# Tuning a nanobody against a hemerythrin-like protein

The target is a hemerythrin-like domain-containing protein from Bacteroidota, possibly just one domain of it: MSTTTEKRVHINDLHSDHMIWLNTLAFCKEEIGIFEKRMGEIAQRNTHQEVMAELEHFQNQYIRQREVIDELRHDLKQHENGLAKEAKEHPIAVDHRLFHDHSGQRDAMQTFEKLYRELKDEFMAWLAKRM

The starting nanobody: QVQLVESGGGLVQPGGSLRLSCVASGFTNSYYFMNWFRQAPGKEREFVAGVLVSVDITYYADSVKGRFTVSRDDAKNTVYLQMNSLKPEDTGVYYCKRRLRRSGGDLWGQGTQVTVSS

Here is the predicted structure of the unmutated complex.
């Protein structure tokens, strides 16, 4: 088993993670669009000041999530370009920084997924009360 | 810097029409509520109409439903309020408002005066 073969298998694992995470982020972005549509439907039925303030609160939270999604996607695409360059230019050894950056991206993705799920849970509970 | 500027107010007779404009500048995304409020002298600001821009859904206070219409020109970064069948009760200063994305606070325009009287 050559070092080059092991490096390509390892890089493929990182690439696979990137694809999974990019798909997750794309799905979350689509979900936010659906939730915004739901918020608009509620606004059409009820424009009481308290309801409108709650809708604006959730929209602000989802705007923040869209920004986090865009930042994570940018970072993942930049790291993916680095993996492609590393696989071509350094067939024997992988730059330790690429693995360190990947671990940081995993942590960021896990944090995003946790916070996004918490926001969705809060929002869905709120919807149940306002519908 | 981010800014909202209203225009198009004026004096009209009951039954008349006006179109208000809210020009937004300095914003980089379209996923927001843009809301119109109005304030009569001695009263609190009240919601009038709005749009959730990302999905293009408009909504209205009961007092204006069927008379007012919100529309957009995204190329000009502008939201309009078409006000038809105006009544003296519609008199007031009209503001557009948007929630700021970073702070969660609100950005208000300076307001435009609408006066409906015979």
């Amino acid at each position: 088993m050559s070092t080059t073969t092991e490096k390509r298998v390892h890089i493929n694992d990182l690439h696979s993670d990137h694809m999974i995470w990019l798909n997750t982020l794309a799905f979350c972005k689509e979900e936010i669009g659906i939730f915004e549509k739901r918020m608009g439907e509620i606004a059409q039925r009820n424009t009481h000041q308290e309801v409108m303030a709650e809708l604006e609160h959730f929209q602000n939270q989802y705007i923040r999530q869209r920004e986090v999604i865009d930042e994570l996607r940018h970072d993942l695409k930049q790291h993916e370009n680095g993996l492609a360059k590393e696989a071509k230019e350094h067939p024997i050894a992988v730059d330790h920084r690429l693995f360190h950056d990947h671990s940081g991206q995993r942590d960021a993705m896990q944090t995003f997924e946790k916070l996004y799920r918490e926001l969705k849970d809060e929002f869905m509970a709120w919807l149940a009360k306002r519908m | 810097q981010v800014q909202l500027v209203e225009s198009g107010g004026g004096l009209v007779q009951p039954g008349g029409s006006l179109r208000l404009s809210c020009v937004a500048s300095g914003f980089t995304n379209s996923y927001y509520f843009m809301n119109w409020f109005r304030q009569a002298p001695g009263k609190e600001r009240e919601f009038v109409a709005g749009v959730l821009v990302s999905v293009d859904i408009t909504y209205y206070a009961d007092s204006v439903k069927g008379r007012f219409t919100v529309s957009r020109d995204d190329a000009k970064n502008t939201v309009y309020l078409q006000m038809n069948s105006l009544k003296p009760e519609d008199t007031g200063v009209y503001y557009c408002k948007r929630r700021l994305r970073r702070s969660g606070g609100d950005l208000w325009g300076q307001g435009t005066q609408v006066t409906v009287s015979s």

The site is almost entirely helical. One stretch of the target runs from K29 past E36 and G40 to Q44, and another from M52 past E56 and I63 to E71. The nanobody's CDR2 lies mainly against the first, while CDR1 and CDR3 meet the second. Numbering is sequential along each chain, not an antibody scheme.

Every structure and binding effect here is a prediction, and none has been measured. Each trial modifies the current lead, meaning the best design so far. Substitutions always refer to the nanobody.

## CDR2 along the K37 helix

Trial 1 is V55G, removing a side chain that rests against the target's E36 and K37. The variant underperforms in silico and yields no reliable pose. Glycine gives up nonpolar surface and loosens the loop, and either could matter.

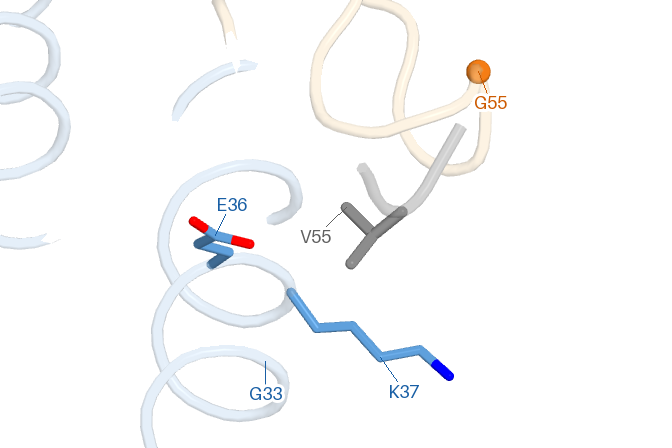
V55G overlaid on the earlier pose near G33, E36 and K37, with the old side chain gray, the new residue orange and target residues blue. Each close-up shows one of several predicted models, with close polar atoms joined by dashes; the text goes by what most predictions agree on, which may be fewer bonds.

Trial 2, I57T, changes a residue lying across the target's K37, G40 and Q44. It is predicted to be tolerated, without displacing the current lead. Threonine only grazes G40 and Q44, while elsewhere the binder's Y31 gains hydrogen bonds and R99 loses its salt bridge. These shifts may offset one another.

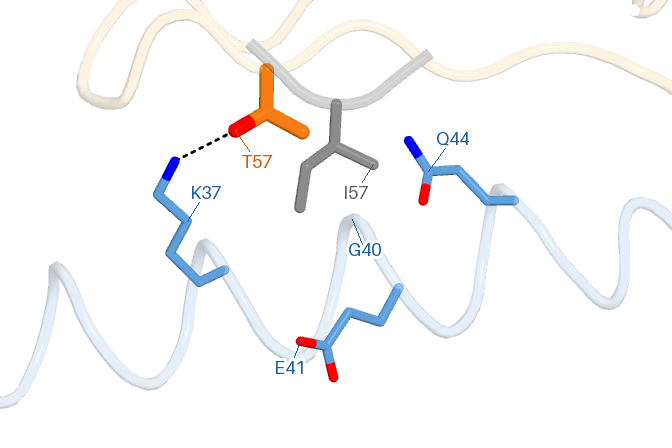
I57T with target K37, G40, E41 and Q44.

Trial 3 tries V55A at the valine beside the target's E36 and K37. Predicted affinity falls, and the pose is uncertain. Alanine is less flexible than glycine, so missing bulk is the likelier explanation for both results.

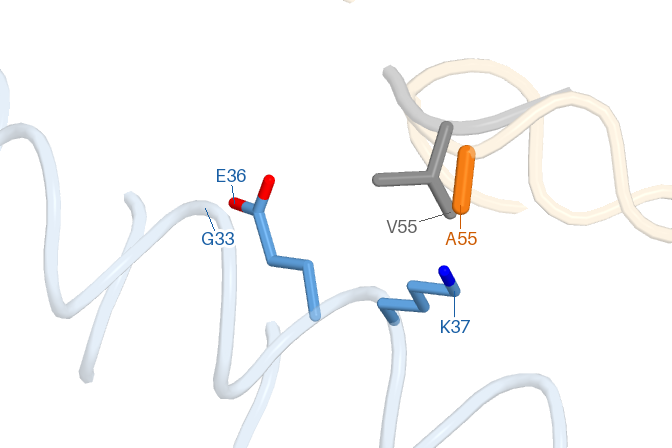
V55A with target G33, E36 and K37.

## From CDR3 near E56 across to CDR2

Trial 4, R99L, replaces an arginine that touches the target's N60 and forms a salt bridge with E56. It outperforms in silico and becomes the current lead. Leucine keeps the N60 contact, and the binder's Y31 gains hydrogen bonds to the target's K29 and D70, though I57 loses touch with Q44. The salt bridge is apparently dispensable, perhaps because the binder's K97 already pairs with E56.

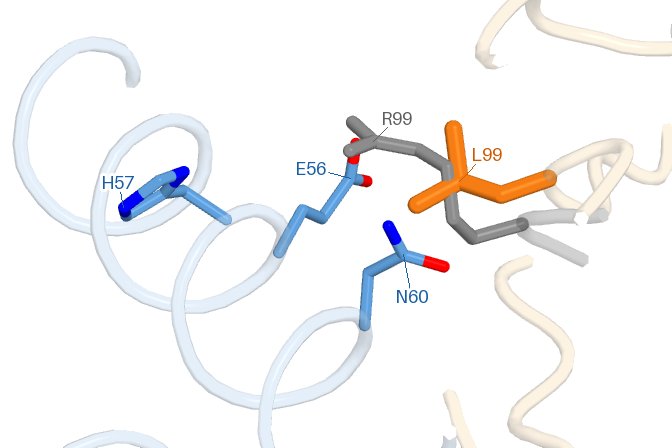
R99L with target E56, H57 and N60.

Trial 5 makes I57L, where isoleucine now meets the target's K37 and G40. Predicted affinity falls sharply, with no dependable pose. Isoleucine and the tolerated threonine both branch at the beta carbon, whereas leucine branches farther out, so shape probably matters more than hydrophobicity.

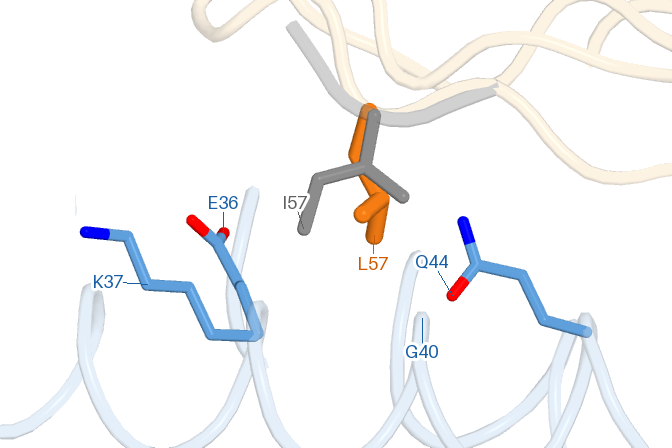
I57L overlaid on the earlier pose, with target E36, K37, G40 and Q44.

Trial 6 is R101N, at an arginine salt-bridged to the target's E67. Predicted affinity holds steady, and the current lead stays. The new residue makes a backbone hydrogen bond with the target's R64, which may compensate for an exposed ion pair worth little in water.

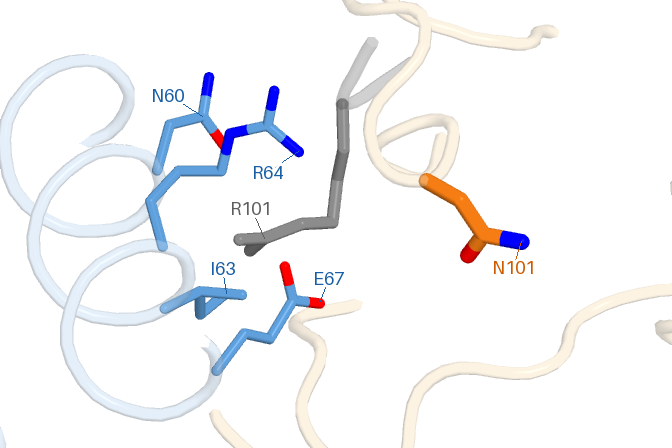
R101N with target N60, I63, R64 and E67.

## CDR2 around E36 and M39

Trial 7, S54K, alters a serine that hydrogen-bonds to the target's E36 and touches R66. It is predicted to be very damaging, and no trustworthy pose emerges. Lysine might look like a partner for E36, but it could also put positive charge close to R66.

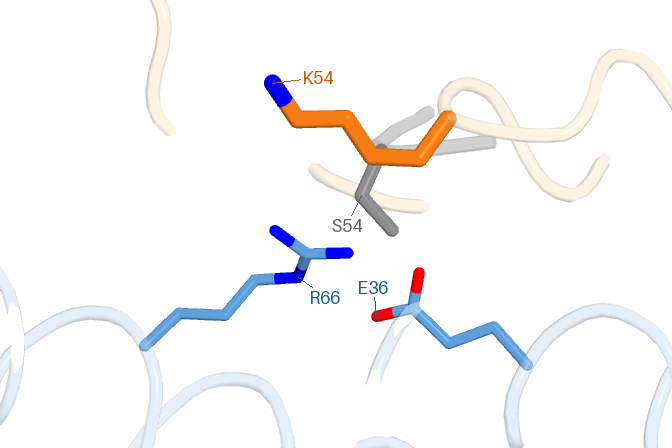
S54K with target E36 and R66.

Trial 8 brings L52I to a leucine in contact with the target's E36 and Q59. This is predicted to be advantageous and is carried forward. Isoleucine reaches the target's M39, although the binder's Y31 loses its contacts with I63 and D70. Moving the branch plausibly gives a better fit against the nonpolar methionine.

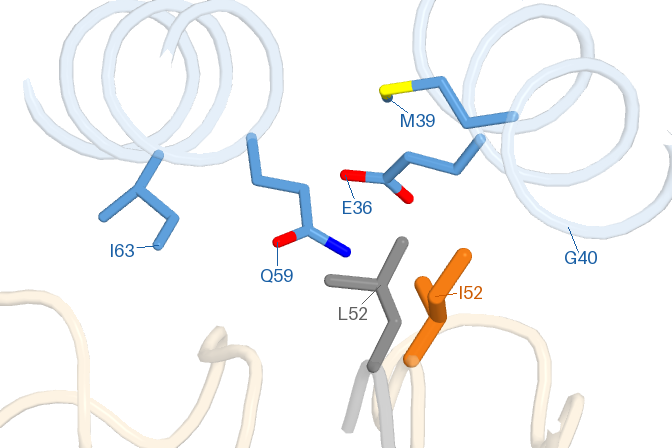
L52I with target E36, M39, G40, Q59 and I63.

In trial 9, I52S exchanges that M39 contact residue for a small polar one. The design underperforms in silico. Serine hydrogen-bonds to the target's E36, but the binder's S54 loses its own bond there and I57 comes away from G40. Nonpolar packing seems to be sacrificed for a hydrogen bond that merely changes hands.

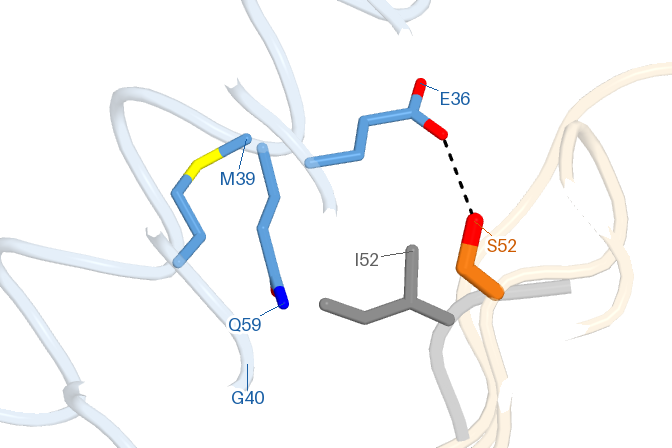
I52S with target E36, M39, G40 and Q59.

Trial 10 tests I52T at the same isoleucine against the target's M39. Predicted affinity falls steeply, leaving no credible pose. Beta branching alone appears insufficient without a larger nonpolar side chain, though the contacts do not explain why threonine fares worse than serine.

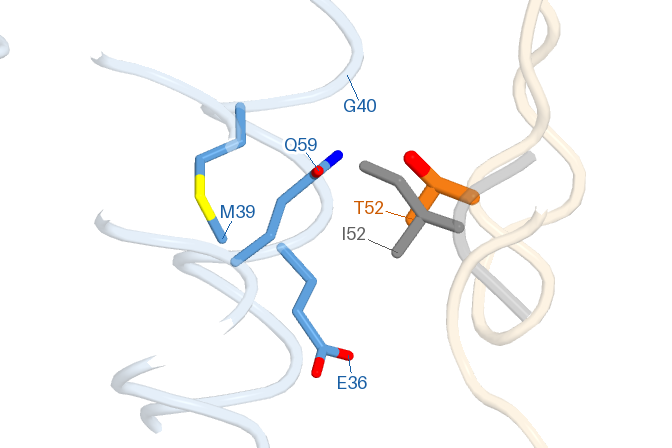
I52T with target E36, M39, G40 and Q59.

## CDR1 and its neighbors near I63

Trial 11 is F33E, replacing a ring that sits against the target's E36, Q59 and I63. The variant badly underperforms in silico and cannot be placed with confidence. Losing the aromatic surface and adding negative charge near the target's E36 and E56 are both likely costs.

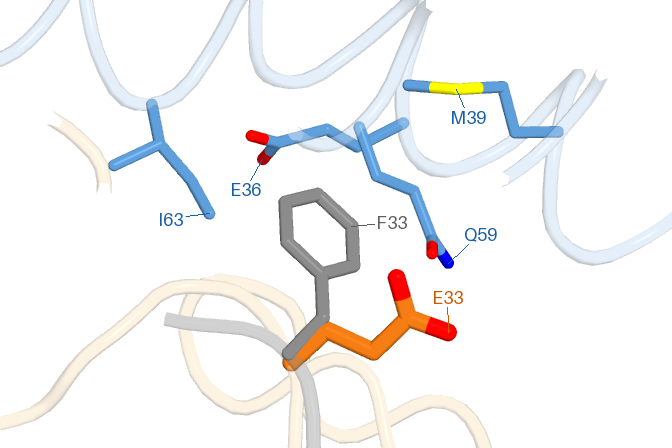
F33E overlaid on the earlier pose, with target E36, M39, Q59 and I63.

Trial 12 combines N29M and S54Y. The binder's N29 has no consistent target contact, while S54 hydrogen-bonds to the target's E36. Together they are predicted to be severely damaging, and the pose is unresolved. Tyrosine may crowd the space near E36, but neither substitution is tested alone.

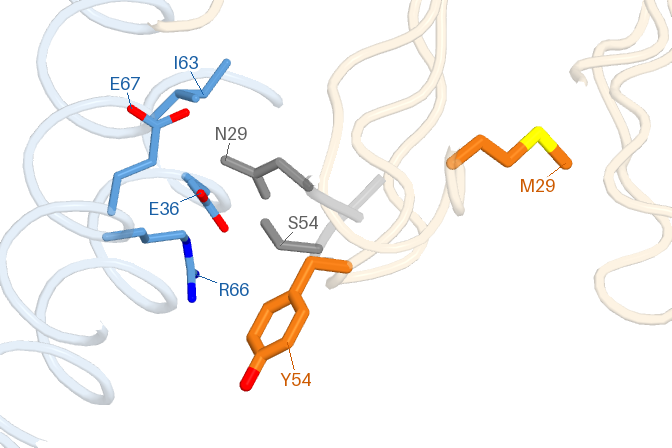
N29M and S54Y with target E36, I63, R66 and E67.

Trial 13, Y32L, changes a tyrosine that only brushes the target's I63. It is predicted to be tolerated but is not retained. Leucine makes fuller contact with I63, while the binder's Y31 loses its K29 hydrogen bond and R66 contact, perhaps canceling the benefit.

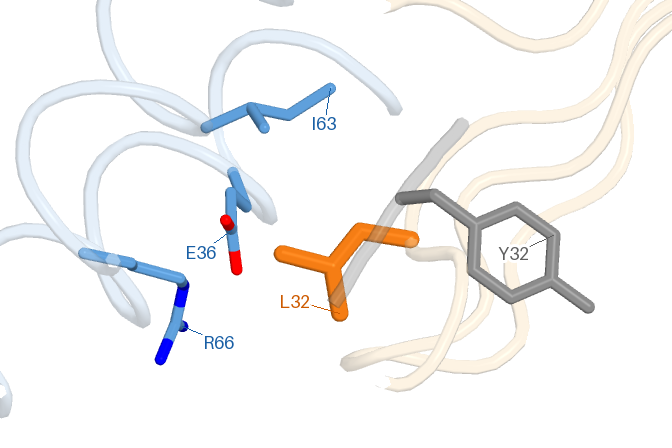
Y32L with target E36, I63 and R66.

## The M52 patch and the surrounding loops

Trial 14 pairs Y59F with L99N. The binder's Y59 lies against the target's A43, Q44 and M52, and L99 now touches E56, Q59 and N60. Predicted affinity rises substantially, and both substitutions enter the current lead.

Phenylalanine keeps the tyrosine's contacts and adds the target's L55, while asparagine only skims N60 and I63. The binder's Y31 gains contact with I63 and E67 and regains its D70 hydrogen bond, though F33 leaves I63. Dropping a hydroxyl may suit the largely nonpolar patch, and asparagine may suit its polar surroundings, but the credit cannot be divided.

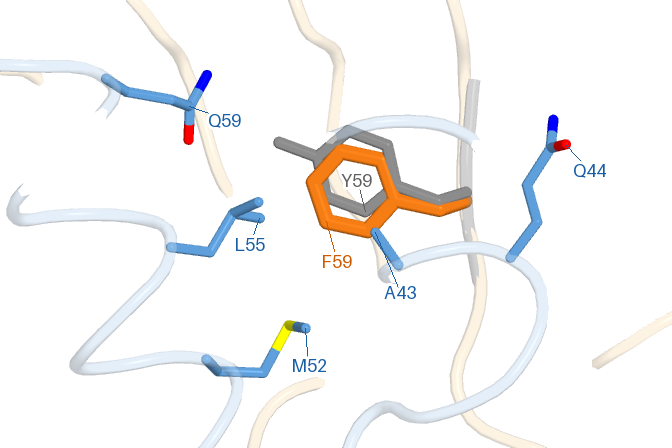
Y59F with target A43, Q44, M52, L55 and Q59.

Trial 15, V55I, enlarges the valine now nestled against the target's G33, E36 and K37. Predicted affinity falls a long way, with no reliable pose. Since smaller residues also lose ground, this looks like a close fit to the helix with little room for another carbon.

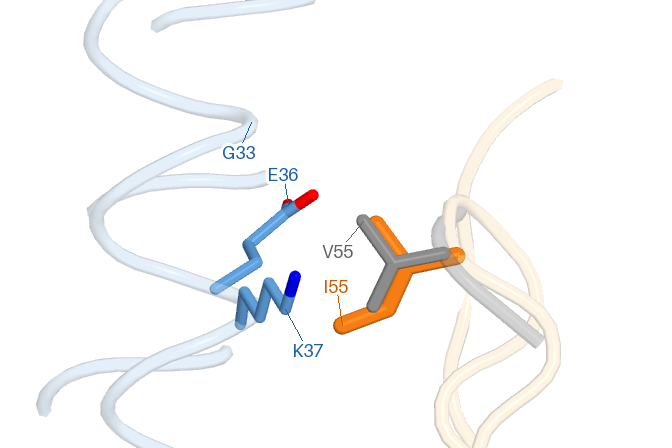
V55I with target G33, E36 and K37.

Trial 16 makes T58S at a residue whose backbone hydrogen-bonds to the target's Q44. The outcome is neutral in silico, so threonine stays. The bond persists, as expected for an interaction that does not use the side chain.

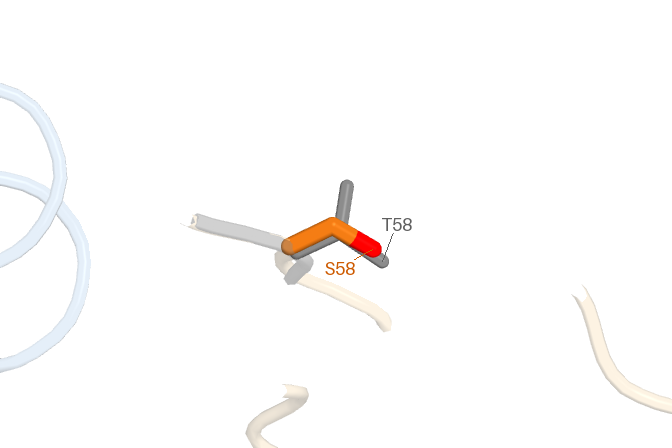
T58S, with no target residue close enough to draw.

Trial 17 is Y32M, again at the tyrosine in light contact with the target's I63. It is predicted to be highly damaging. Methionine touches I63 just as lightly, the binder's Y31 and F33 lose contact with E67 and N60 respectively, and N99 moves against N60. These modest shifts do not explain so large a drop, especially with leucine tolerated earlier.

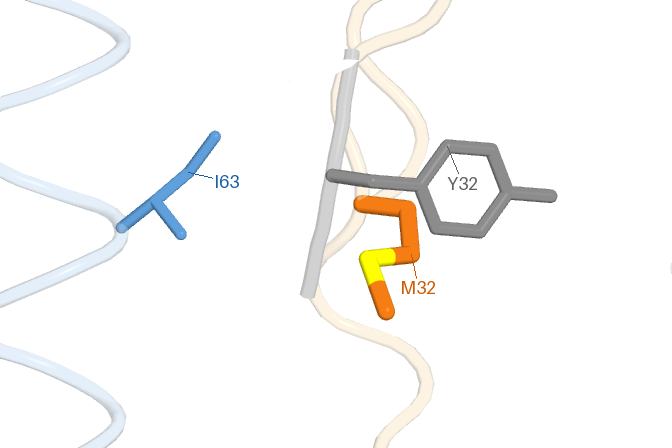
Y32M with target I63.

Trial 18, S54Q, revisits the serine hydrogen-bonded to the target's E36. Predicted affinity is essentially unchanged, and serine is kept. Glutamine rests against the target's E36 and R66 without that bond. The position evidently accepts a longer neutral side chain, which suggests that lysine's problem is more than size.

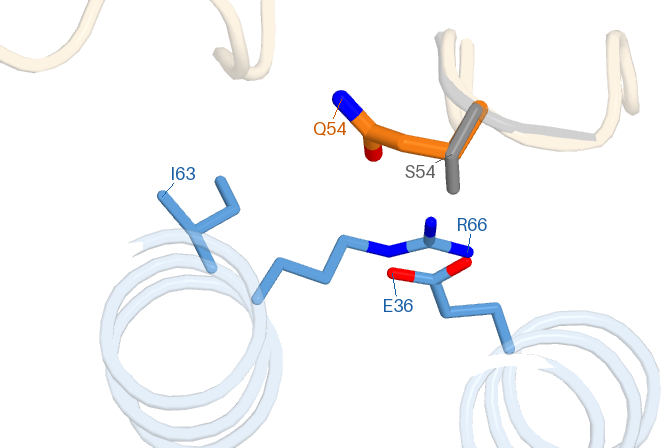
S54Q with target E36, I63 and R66.

## The full interface

The best design comes from trial 14 and differs from the start by L52I, Y59F and R99N. It far outperforms the start in silico, with a confidently predicted interface.

Its sequence: QVQLVESGGGLVQPGGSLRLSCVASGFTNSYYFMNWFRQAPGKEREFVAGVIVSVDITFYADSVKGRFTVSRDDAKNTVYLQMNSLKPEDTGVYYCKRNLRRSGGDLWGQGTQVTVSS

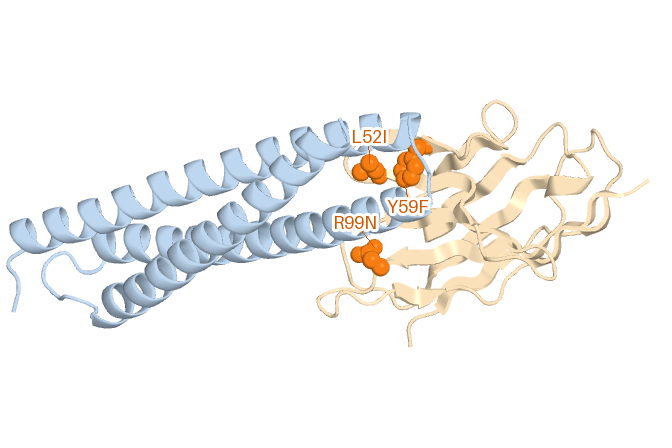
The final complex, with the target pale blue, the binder pale orange and side chains that differ from the start as orange spheres.

The predictions favor closely fitted nonpolar side chains in the binder's CDR2. That means isoleucine at 52 against the target's M39, valine at 55 against G33, E36 and K37, and a beta-branched residue at 57 over G40, where threonine also serves. Phenylalanine at 59 covers the target's A43, M52 and L55, although its benefit is seen only together with N99.

In CDR1, the models support keeping F33 against the target's Q59. The binder's Y31, never substituted, hydrogen-bonds to the target's K29 and D70. In CDR3, K97 pairs with the target's E56, and R101 and R102 meet the acidic patch at E67 and E71. Charge is not needed everywhere, since position 99 does better without arginine and 101 accepts asparagine. Serine or glutamine suits 54, and 58 contributes through its backbone.

The predictions argue against small polar residues at binder position 52, shrinking or enlarging V55, leucine at 57, lysine at 54, glutamate at 33 and methionine at 32. Around CDR2 especially, even a conservative substitution can shift predicted affinity considerably, so shape deserves as much attention as chemistry.